# A nanobody against a Pseudomonas putida tail assembly chaperone

The target is a tail assembly chaperone from Pseudomonas putida.

Target sequence: MRYFKEPETGQIFAYEDETEDSVILPQLVLLTQAEVDDLLSKKHRDEQMGREAVWVAAEMAVVADQLLMHEDGDDMAVTTPEAWKDYRKALRRWVEGAEFFPNQEHRPVRPV

Starting nanobody: EVQLQASGGGLVQAGGSLRLSCAASGSIIVPYQMAWYRQSPGKERELVAKSIYVKTKYADSVKGRFTISNDAAKNTVDLQMNSLKPEDTAVYYCNAVVYYLDDGGVRRADVWGQGTQVTVSS

The two are predicted to dock like this:
């Protein structure tokens, strides 16, 4: 995969290595390996952060449901309201800057 | 879009065993709860087993004979049915509450699978 930049717009184009040079617009500038590495690293980081934000949103919905079950006296509620509230606080702190973020192995864990 | 598929039904003699499996497909973000229901002809659908996270509940008629469990290797929720009785004859349905991602963000779905027939002969 070869990466090119349109110098006026900054737009990035990617071509398979098998792509003939004649189909690549001549004004595009080939990225260096260092530039490619930086581009892909930033893309990967952004994807990881987005994945974690979506996961947190879904877990927040689980917390909300469990807290409602506790308030209703539903016997399917698990643990205690305080344990779920502590988990919710941990979920709010699972953002960029948190220790080990965005490593899935270190996500907050549901109370038991 | 999330879909459930139940399998493992069949014909068995009284006293026998069957294991039902419920597989989910689609873009599920987090699992939350799973349940098995059953419906006999002329009767209302009834809850058989329910699992929410680490907690399970069973209908009184199946306690001690049926076990709901997760199979992480197959990504399924299973119902092990032992000591089957003719009264257990029914169509069994799996149900799940899951969270998935669509264009509007994280959504809650209450999803039902197609039924699988269990027939217990005397």
């Amino acid at each position: 995969m070869r990466y090119f930049k349109e110098p006026e717009t900054g737009q990035i184009f990617a071509y398979e290595d098998e792509t003939e040079d004649s189909v690549i617009l001549p004004q595009l500038v080939l990225l260096t390996q260092a530039e490619v590495d930086d581009l892909l690293s930033k893309k990967h980081r952004d994807e990881q952060m987005g994945r974690e934000a979506v996961w947190v949103a879904a877990e927040m919905a689980v917390v909300a449901d469990q807290l409602l079950m506790h308030e209703d006296g539903d016997d399917m509620a698990v643990t205690t309201p305080e344990a779920w509230k502590d988990y919710r606080k941990a979920l709010r702190r699972w953002v960029e800057g948190a220790e080990f973020f965005p490593n899935q192995e270190h996500r907050p864990v549901r109370p038991v | 879009e999330v879909q459930l598929q139940a399998s493992g039904g069949g014909l068995v003699q009284a006293g026998g065993s069957l294991r039902l499996s419920c597989a989910a497909s689609g873009s599920i973000i987090v699992p939350y709860q799973m349940a098995w229901y059953r419906q006999s002809p002329g009767k209302e659908r009834e809850l058989v087993a329910k699992s929410i996270y680490v907690k399970t509940k069973y209908a009184d008629s199946v306690k001690g004979r049926f076990t709901i469990s997760n199979d992480a290797a197959k990504n399924t929720v299973d119902l092990q049915m032992n000591s089957l009785k003719p009264e257990d004859t029914a169509v069994y349905y799996c149900n799940a509450v899951v969270y998935y991602l669509d264009d509007g963000g994280v959504r809650r779905a209450d999803v039902w699978g197609q039924g699988t027939q269990v027939t217990v002969s005397s």

All structures and outcomes here are computed, with each verdict coming from a model's assessment of the interface and none from an experiment.

## CDR1 and its neighboring loops

Round 1 puts asparagine in place of the binder's Ile28 (numbered sequentially along the chain), a CDR1 residue with no lasting target contact. Computed binding goes up. Asn28 lies against the target's Arg51, and the pose shifts: the binder's Val30, Tyr32 and Tyr53 pick up the target's Val54, Ala61 and Val62, respectively, while a backbone hydrogen bond to its Arg110 is lost. The gain may owe as much to this reseating as to asparagine itself. This design becomes the template, the running best on which new mutations are made.

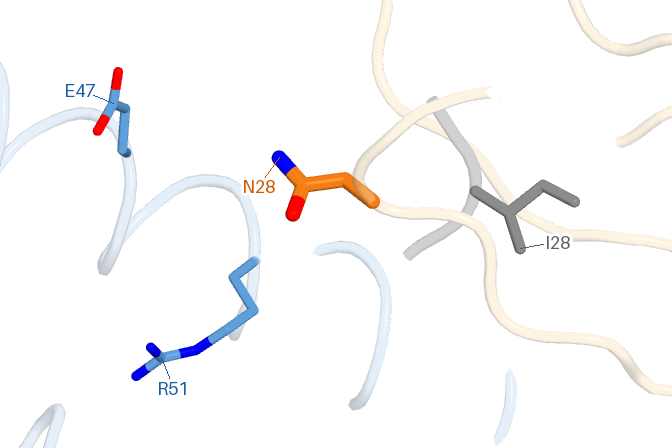
Asparagine in place of Ile28 near the target's Glu47 and Arg51, with the old binder laid onto the new pose; old side chains are gray, new ones orange and target residues blue. Dashes in these pictures mark polar contacts in a single prediction; a bond that most other predictions lack is treated as absent in the text.

Round 2 brings glutamate in place of Tyr32, threonine in place of Val54, asparagine in place of Tyr99 and glutamate in place of Val106. The binder's Tyr32, Tyr99 and Val106 cover a helical stretch of the target from Ala53 to Val62, Tyr32 also hydrogen-bonds to its Asp65, and the binder's Val54 grazes its Val78. The variant is far less likely to bind, by the model, which cannot place it reliably. Polar groups probably suit this nonpolar surface poorly, though no single mutation can be blamed.

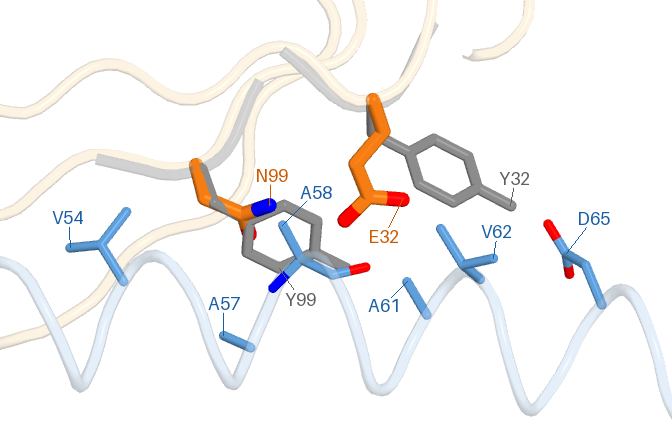
Asparagine in place of Tyr99 and glutamate in place of Tyr32, laid onto the template's pose near the target's Ala58, Ala61 and Asp65.

Round 3 tries leucine in place of Asn28, phenylalanine in place of Val30, and valine in place of both Tyr53 and Tyr99. On the target, the old residues touch, in turn, Arg51; Val54, Trp55 and Ala58; Val62, Asp65 and Met69; and Ala57, Ala58 and Ala61. The predicted effect is negative. The binder's Phe30 no longer reaches the target's Ala58, nor Val99 its Ala61, and the hydrogen bonds from positions 32 and 53 to its Asp65 disappear. Val53 finds the target's Trp84 and Arg110, but two small valines may cover less surface than the rings did.

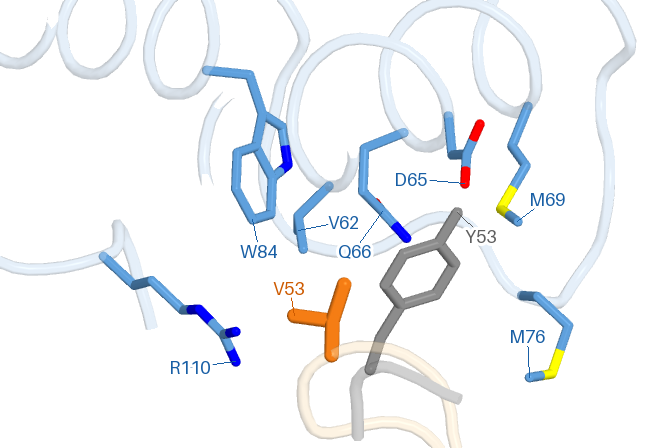
Valine in place of Tyr53, with the target's Val62, Asp65, Trp84 and Arg110.

Round 4 combines serine in place of Val30, leucine in place of both Pro31 and Ile52, and serine in place of Ala109. Val30 rests on the target's Val54, Trp55 and Ala58, Ile52 brushes its Met76, and the other two make no steady contact. The result is expected to be a weaker binder. It docks differently, with the binder's Leu31 against the target's Phe13, Leu25 and Leu28 and hydrogen-bonded through the backbone to Tyr15. Losing Val30's nonpolar side chain may have loosened the original site, but the round does not isolate that.

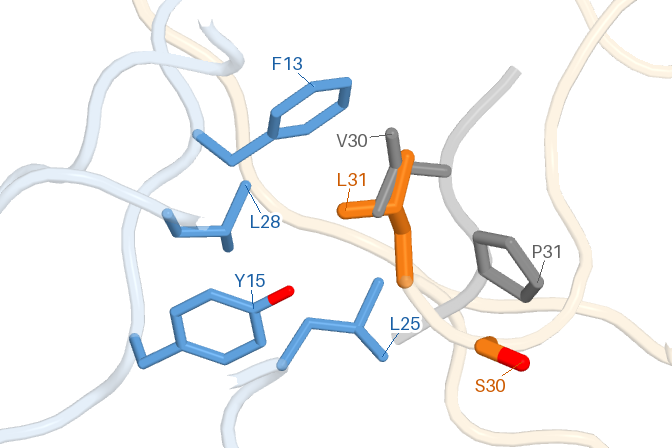
Leucine in place of Pro31 and serine in place of Val30 by the target's Phe13, Tyr15, Leu25 and Leu28, with the old binder laid onto the new pose.

Round 5 places arginine in place of Gln33, a CDR1 residue that stays clear of the target. The mutation is predicted to be neutral. Arg33 finds no partner either, so its charge presumably has little to act on.

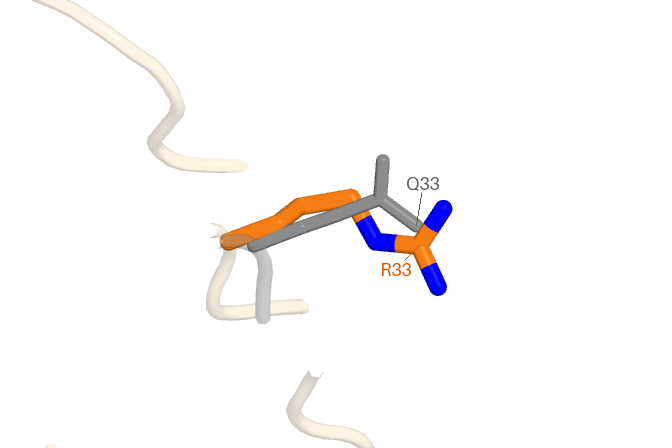
Arginine in place of Gln33, with no target residue close enough to draw.

## Position 99 and the loops around it

Round 6 tests lysine in place of Tyr99, whose ring extends from CDR3 over the target's Ala57, Ala58 and Ala61. Computed binding goes down sharply, and no dependable pose emerges. Alanines leave a low, nonpolar patch on a helix, which a flat ring can cover; a flexible, charged lysine is probably a poor substitute.

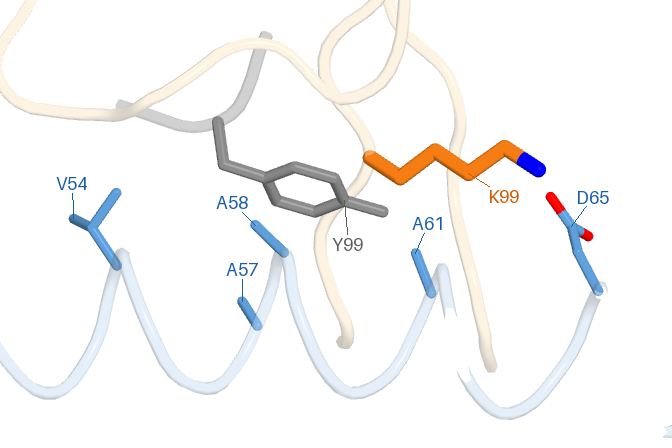
Lysine in place of Tyr99, laid onto the template's pose near the target's Ala57, Ala58 and Ala61.

Round 7 has glutamate in place of Asn28, methionine in place of Tyr32, isoleucine in place of Val54 and phenylalanine in place of Val106. The outgoing residues meet, respectively, the target's Arg51; Ala61, Val62 and Asp65; the edge of Val78; and Ala53 and Val54. Computed binding stays about level. In a shifted pose, the binder's Glu28 makes no steady contact, Met32 still covers the target's Ala61 and Val62, and Phe106 spans its Val54, Ala57 and Ala58. The hydrogen bonds to the target's Asp65 go, suggesting that they are dispensable, although gains and losses could be cancelling.

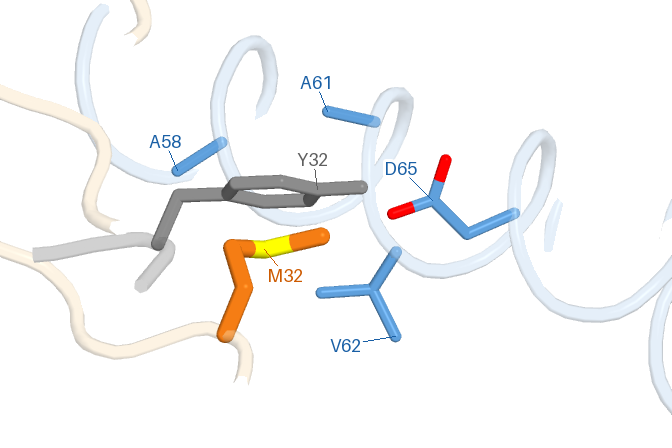
Methionine in place of Tyr32, beside the target's Ala61, Val62 and Asp65.

Round 8 introduces arginine in place of Asn28, phenylalanine in place of Tyr53, glutamate in place of Lys57 and phenylalanine in place of Tyr100. Asn28 touches the target's Arg51, and Tyr53 lies along its Val62 and Met69 while hydrogen-bonding to Asp65. Lys57 has no steady partner, and Tyr100 skims the target's Val54. The predicted effect is strongly negative, with no trustworthy pose. Repulsion between the new Arg28 and the target's Arg51 is one possibility, but the four mutations cannot be separated.

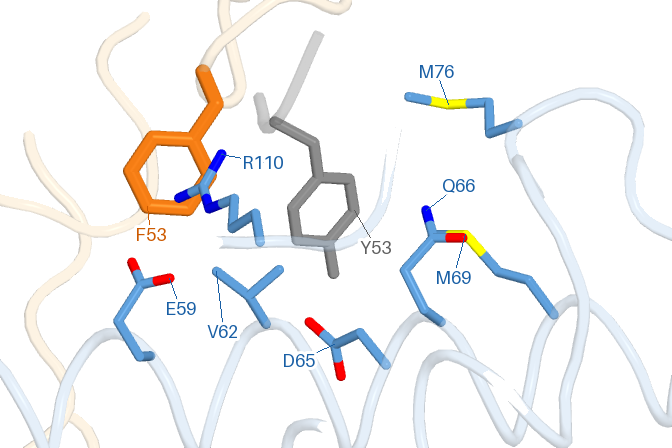
Phenylalanine in place of Tyr53, laid onto the template's pose near the target's Val62, Asp65 and Met69.

Round 9 takes one mutation from round 2 by itself: asparagine in place of Tyr99, the ring over the target's three alanines. This is expected to be a much weaker binder, and the model cannot settle on a pose. A short, polar amide probably leaves the patch uncovered. This mutation alone could account for the loss in round 2, which therefore says little about its companions.

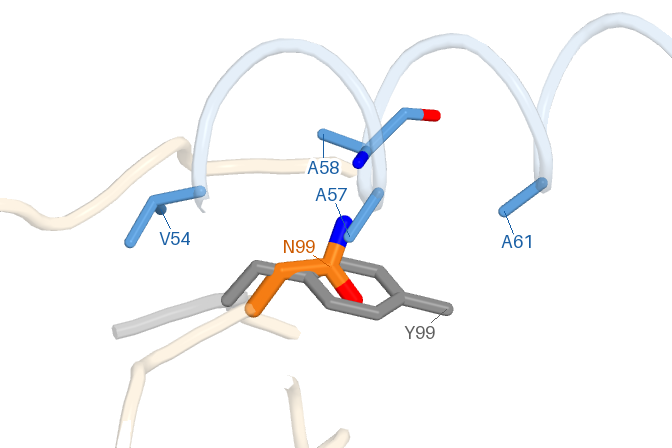
Asparagine in place of Tyr99, laid onto the template's pose by the target's Ala57, Ala58 and Ala61.

Round 10 uses aspartate in place of Asn28, isoleucine in place of Val30, valine in place of Ile52 and proline in place of Val106. The originals contact the target's Arg51, its Val54 to Ala58 stretch, the fringe of Met76, and Ala53 and Val54, in that order. The set is predicted to be deleterious. The pose is too uncertain for contacts to explain why, though proline might distort CDR3.

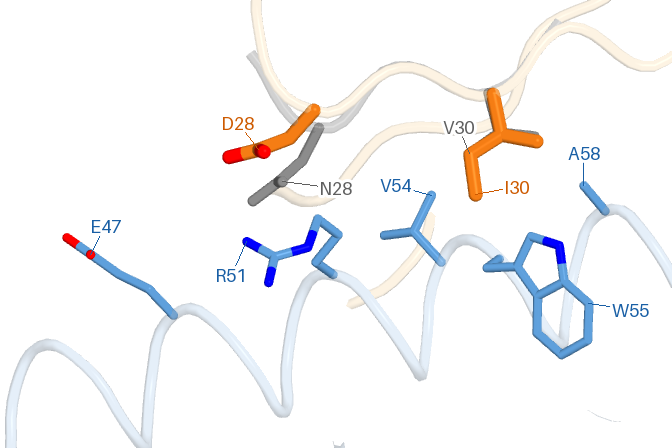
Isoleucine in place of Val30 and aspartate in place of Asn28, with the target's Arg51, Val54 and Trp55.

Round 11 puts leucine in place of both Pro31 and Ile52, and phenylalanine in place of both Tyr32 and Tyr99. Pro31 is off the interface, Ile52 just reaches the target's Met76, and the tyrosines cover its helix from Ala57 to Val62, with Tyr32 bonded to Asp65. The variant is more likely to bind, by the model. Both phenylalanines keep the nonpolar contacts, Leu52 sits more fully against the target's Met76, and the binder's Gln33 now hydrogen-bonds to Asp65. Leu31 makes no steady contact. The rings seem to matter more than their hydroxyls, but the credit is shared, and all four mutations enter the template.

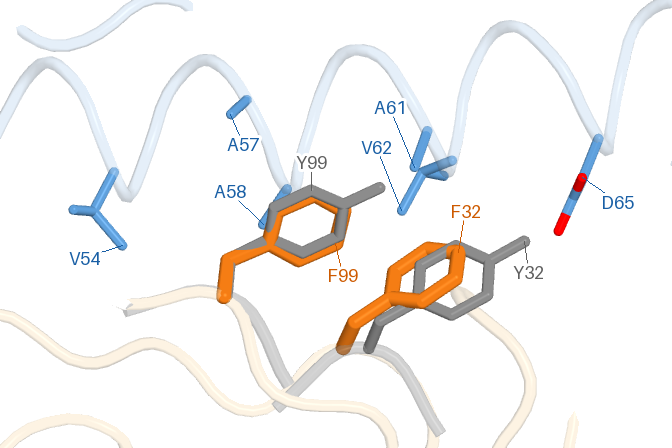
Phenylalanine in place of Tyr99 and Tyr32, with the target's Ala57, Ala58, Ala61 and Val62.

Round 12 tries leucine in place of Phe99, which now covers the target's Ala57, Ala58 and Ala61. Computed binding goes down steeply, and the binder has no reliable placement. Leucine is nonpolar too, so hydrophobicity alone appears insufficient. Together with the lysine and asparagine results, this points to a need for a broad aromatic face.

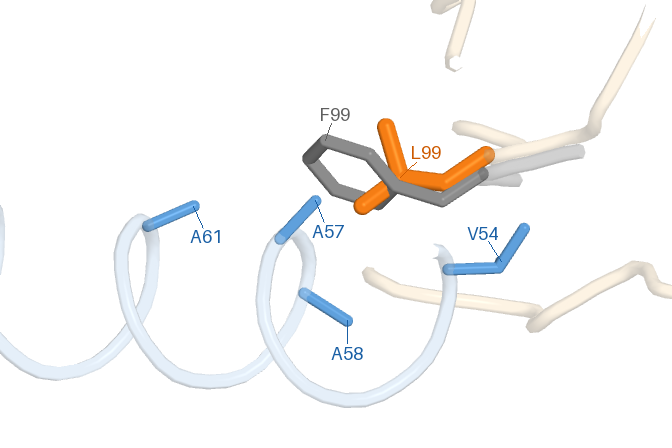
Leucine in place of Phe99, with the target's Val54, Ala57, Ala58 and Ala61.

## The CDR1 and CDR2 flanks

Round 13 sets tyrosine in place of Asn28, next to the target's Arg51. The predicted effect is negligible, so the template keeps asparagine. Tyr28 retains that contact and extends to the target's Glu47, while the bond from the binder's Gln33 to the target's Asp65 lapses. Evidently the position can take quite different side chains, and an added contact need not bring a gain.

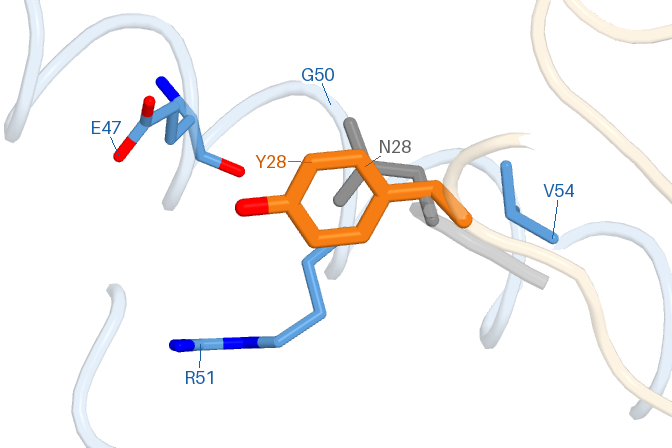
Tyrosine in place of Asn28, beside the target's Glu47 and Arg51.

Round 14 brings proline in place of the binder's Val54, a CDR2 residue with no steady contact in the present template. The mutation is predicted to be beneficial and is carried forward. Pro54 nestles against Met76 and Val78 in a target loop, and neighboring Tyr53 gains the target's Trp84 and Arg110, although the binder's Lys55 loses a hydrogen bond to the backbone of Asp75. Proline restricts the backbone, and may hold CDR2 in a shape that presents both rings to the target.

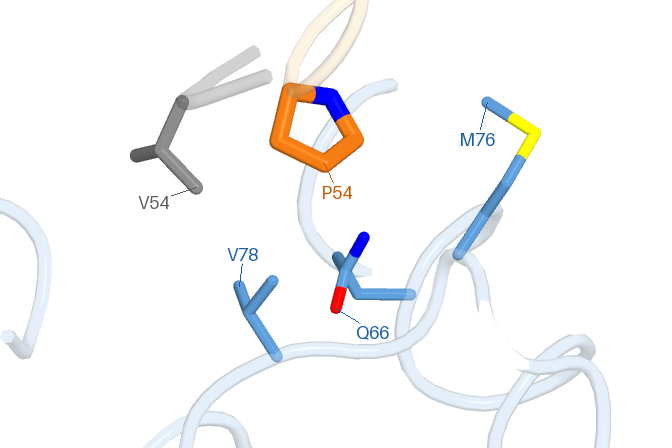
Proline in place of the binder's Val54, with the target's Gln66, Met76 and Val78.

Round 15 tests isoleucine in place of Val30, which sits against the target's Val54, Trp55 and Ala58. Computed binding is essentially unchanged, and valine stays. Ile30 touches the same residues, so its extra carbon seems to fit without adding anything useful.

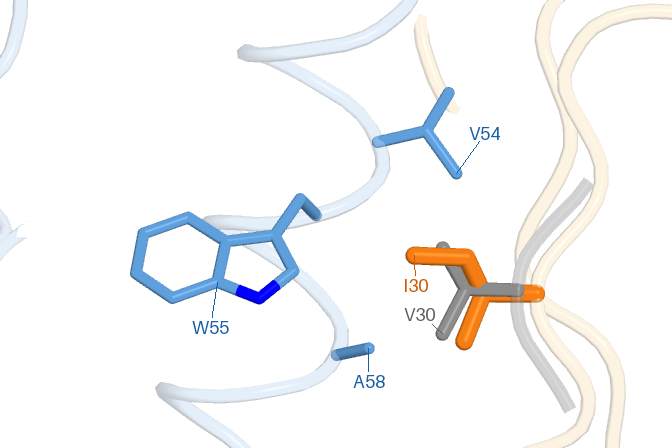
Isoleucine in place of Val30, against the target's Val54, Trp55 and Ala58.

Round 16 alters CDR1 with isoleucine in place of Asn28, valine in place of Ile29, glutamate in place of Val30 and tyrosine in place of Phe32. Between them, the old residues follow the target's helix from Arg51 to Val62, Ile29 only lightly. The design is expected to be a weaker binder. The pose shifts, and Glu30 forms a salt bridge with the target's Arg110 but also comes near its like-charged Glu59. Tyr32 hydrogen-bonds to the target's Asp65 and Gln66, while Tyr53 loses Val62, Trp84 and Arg110. The new polar bonds apparently fail to repay the lost packing, and reversing the round 1 mutation may contribute.

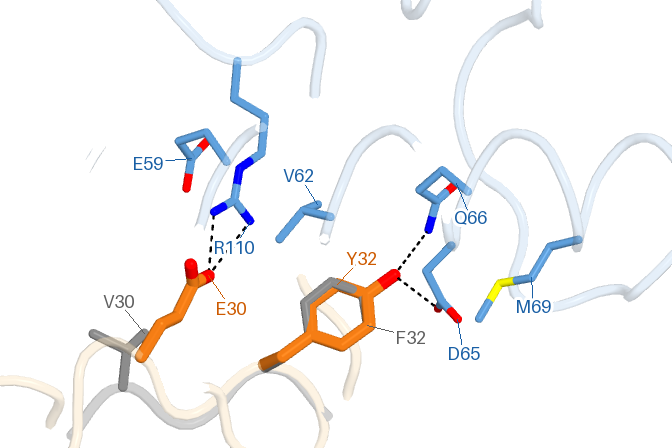
Tyrosine in place of Phe32 and glutamate in place of Val30 near the target's Glu59, Asp65 and Arg110, with the old binder laid onto the new pose.

## CDR3 along the target helix

Round 17 puts glycine in place of Leu101, which leans on the target's Gly50. The mutation is predicted to be neutral and is not kept. Gly101 only brushes the target's Val54, which the binder's Asn28 now touches as well. Since the whole side chain can go, it probably contributes little.

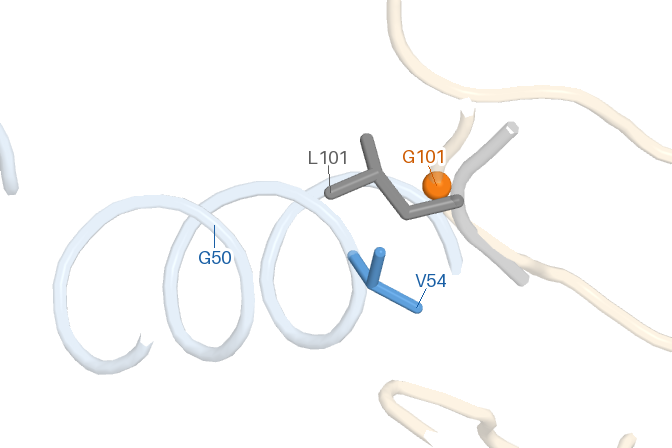
Glycine in place of Leu101, near the target's Gly50 and Val54.

Round 18 combines glycine in place of Asn28, histidine in place of both Phe32 and Phe99, and phenylalanine in place of Leu101. The two old rings cover the target's Ala57 to Val62 stretch, while Asn28 meets its Arg51 and Leu101 its Gly50. The variant is much less likely to bind, by the model. Gly28 loses the target's Arg51 and His99 falls short of its Ala61, although His32 hydrogen-bonds to Asp65 and Phe101 keeps Gly50. A smaller, more polar ring at 99 is a plausible cause, given that position's sensitivity, but it is not tested alone.

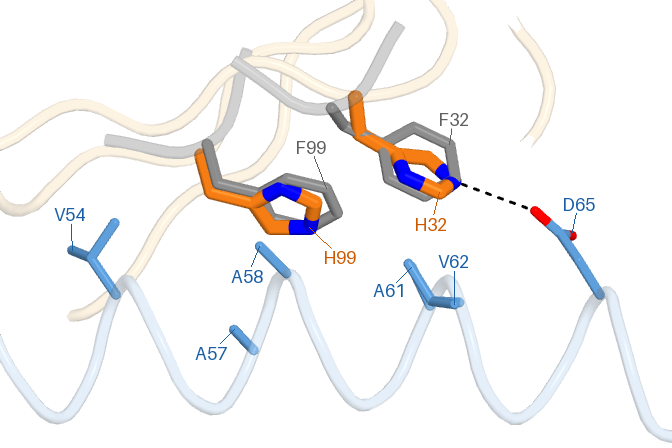
Histidine in place of Phe99 and Phe32, with the target's Ala57, Ala58, Ala61 and Asp65.

Round 19 tries threonine in place of Tyr100, which has only glancing contact with the target's Val54. Computed binding holds steady, and the template stands. Thr100 makes the same faint contact, suggesting that this ring, unlike its neighbor at 99, does little at the interface.

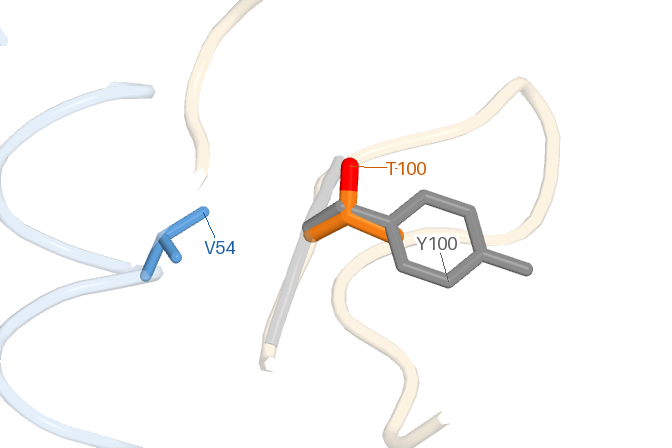
Threonine in place of Tyr100, near the target's Val54.

## The interface as a whole

The best design is the template from round 14, which differs from the start by Asn28, Leu31, Phe32, Leu52, Pro54 and Phe99. It is expected to be a much stronger binder than the starting nanobody, though the model is only moderately confident of its interface.

Final nanobody: EVQLQASGGGLVQAGGSLRLSCAASGSNIVLFQMAWYRQSPGKERELVAKSLYPKTKYADSVKGRFTISNDAAKNTVDLQMNSLKPEDTAVYYCNAVVFYLDDGGVRRADVWGQGTQVTVSS

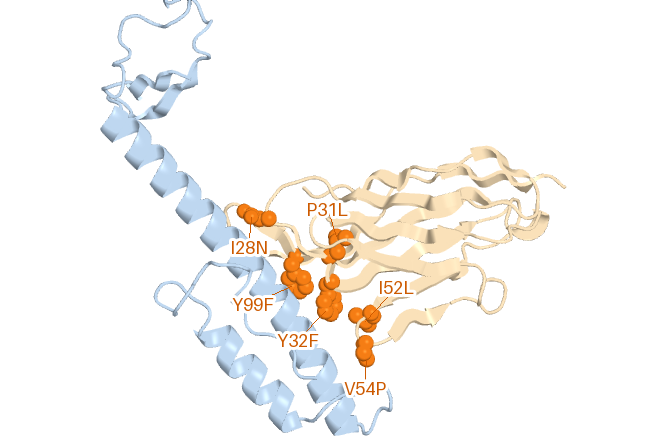
The final complex, with the target pale blue, the binder pale orange and side chains that differ from the start as orange spheres.

The predictions favor nonpolar coverage of the target's helix. The clearest requirement is phenylalanine or tyrosine at binder position 99, over the target's Ala57, Ala58 and Ala61. Around it, they favor valine or isoleucine at 30 against the target's Val54 and Trp55, a sizable hydrophobic residue such as phenylalanine at 32 against its Ala61 and Val62, and a nonpolar residue at 106 near its Ala53 and Val54.

On the flanks, the model prefers asparagine or tyrosine at binder position 28, beside the target's Arg51. In CDR2 it favors proline at 54 against the target's Met76 and Val78, with Tyr53 reaching Val62, Trp84 and Arg110. Binder positions 33, 100 and 101 each tolerate the one substitution tested alone.

Above all, the predictions argue against lysine, asparagine or leucine at 99. Less firmly, because those mutations come in groups, they discourage polar or charged residues at 30 and giving up nonpolar contact for hydrogen bonds to the target's Asp65.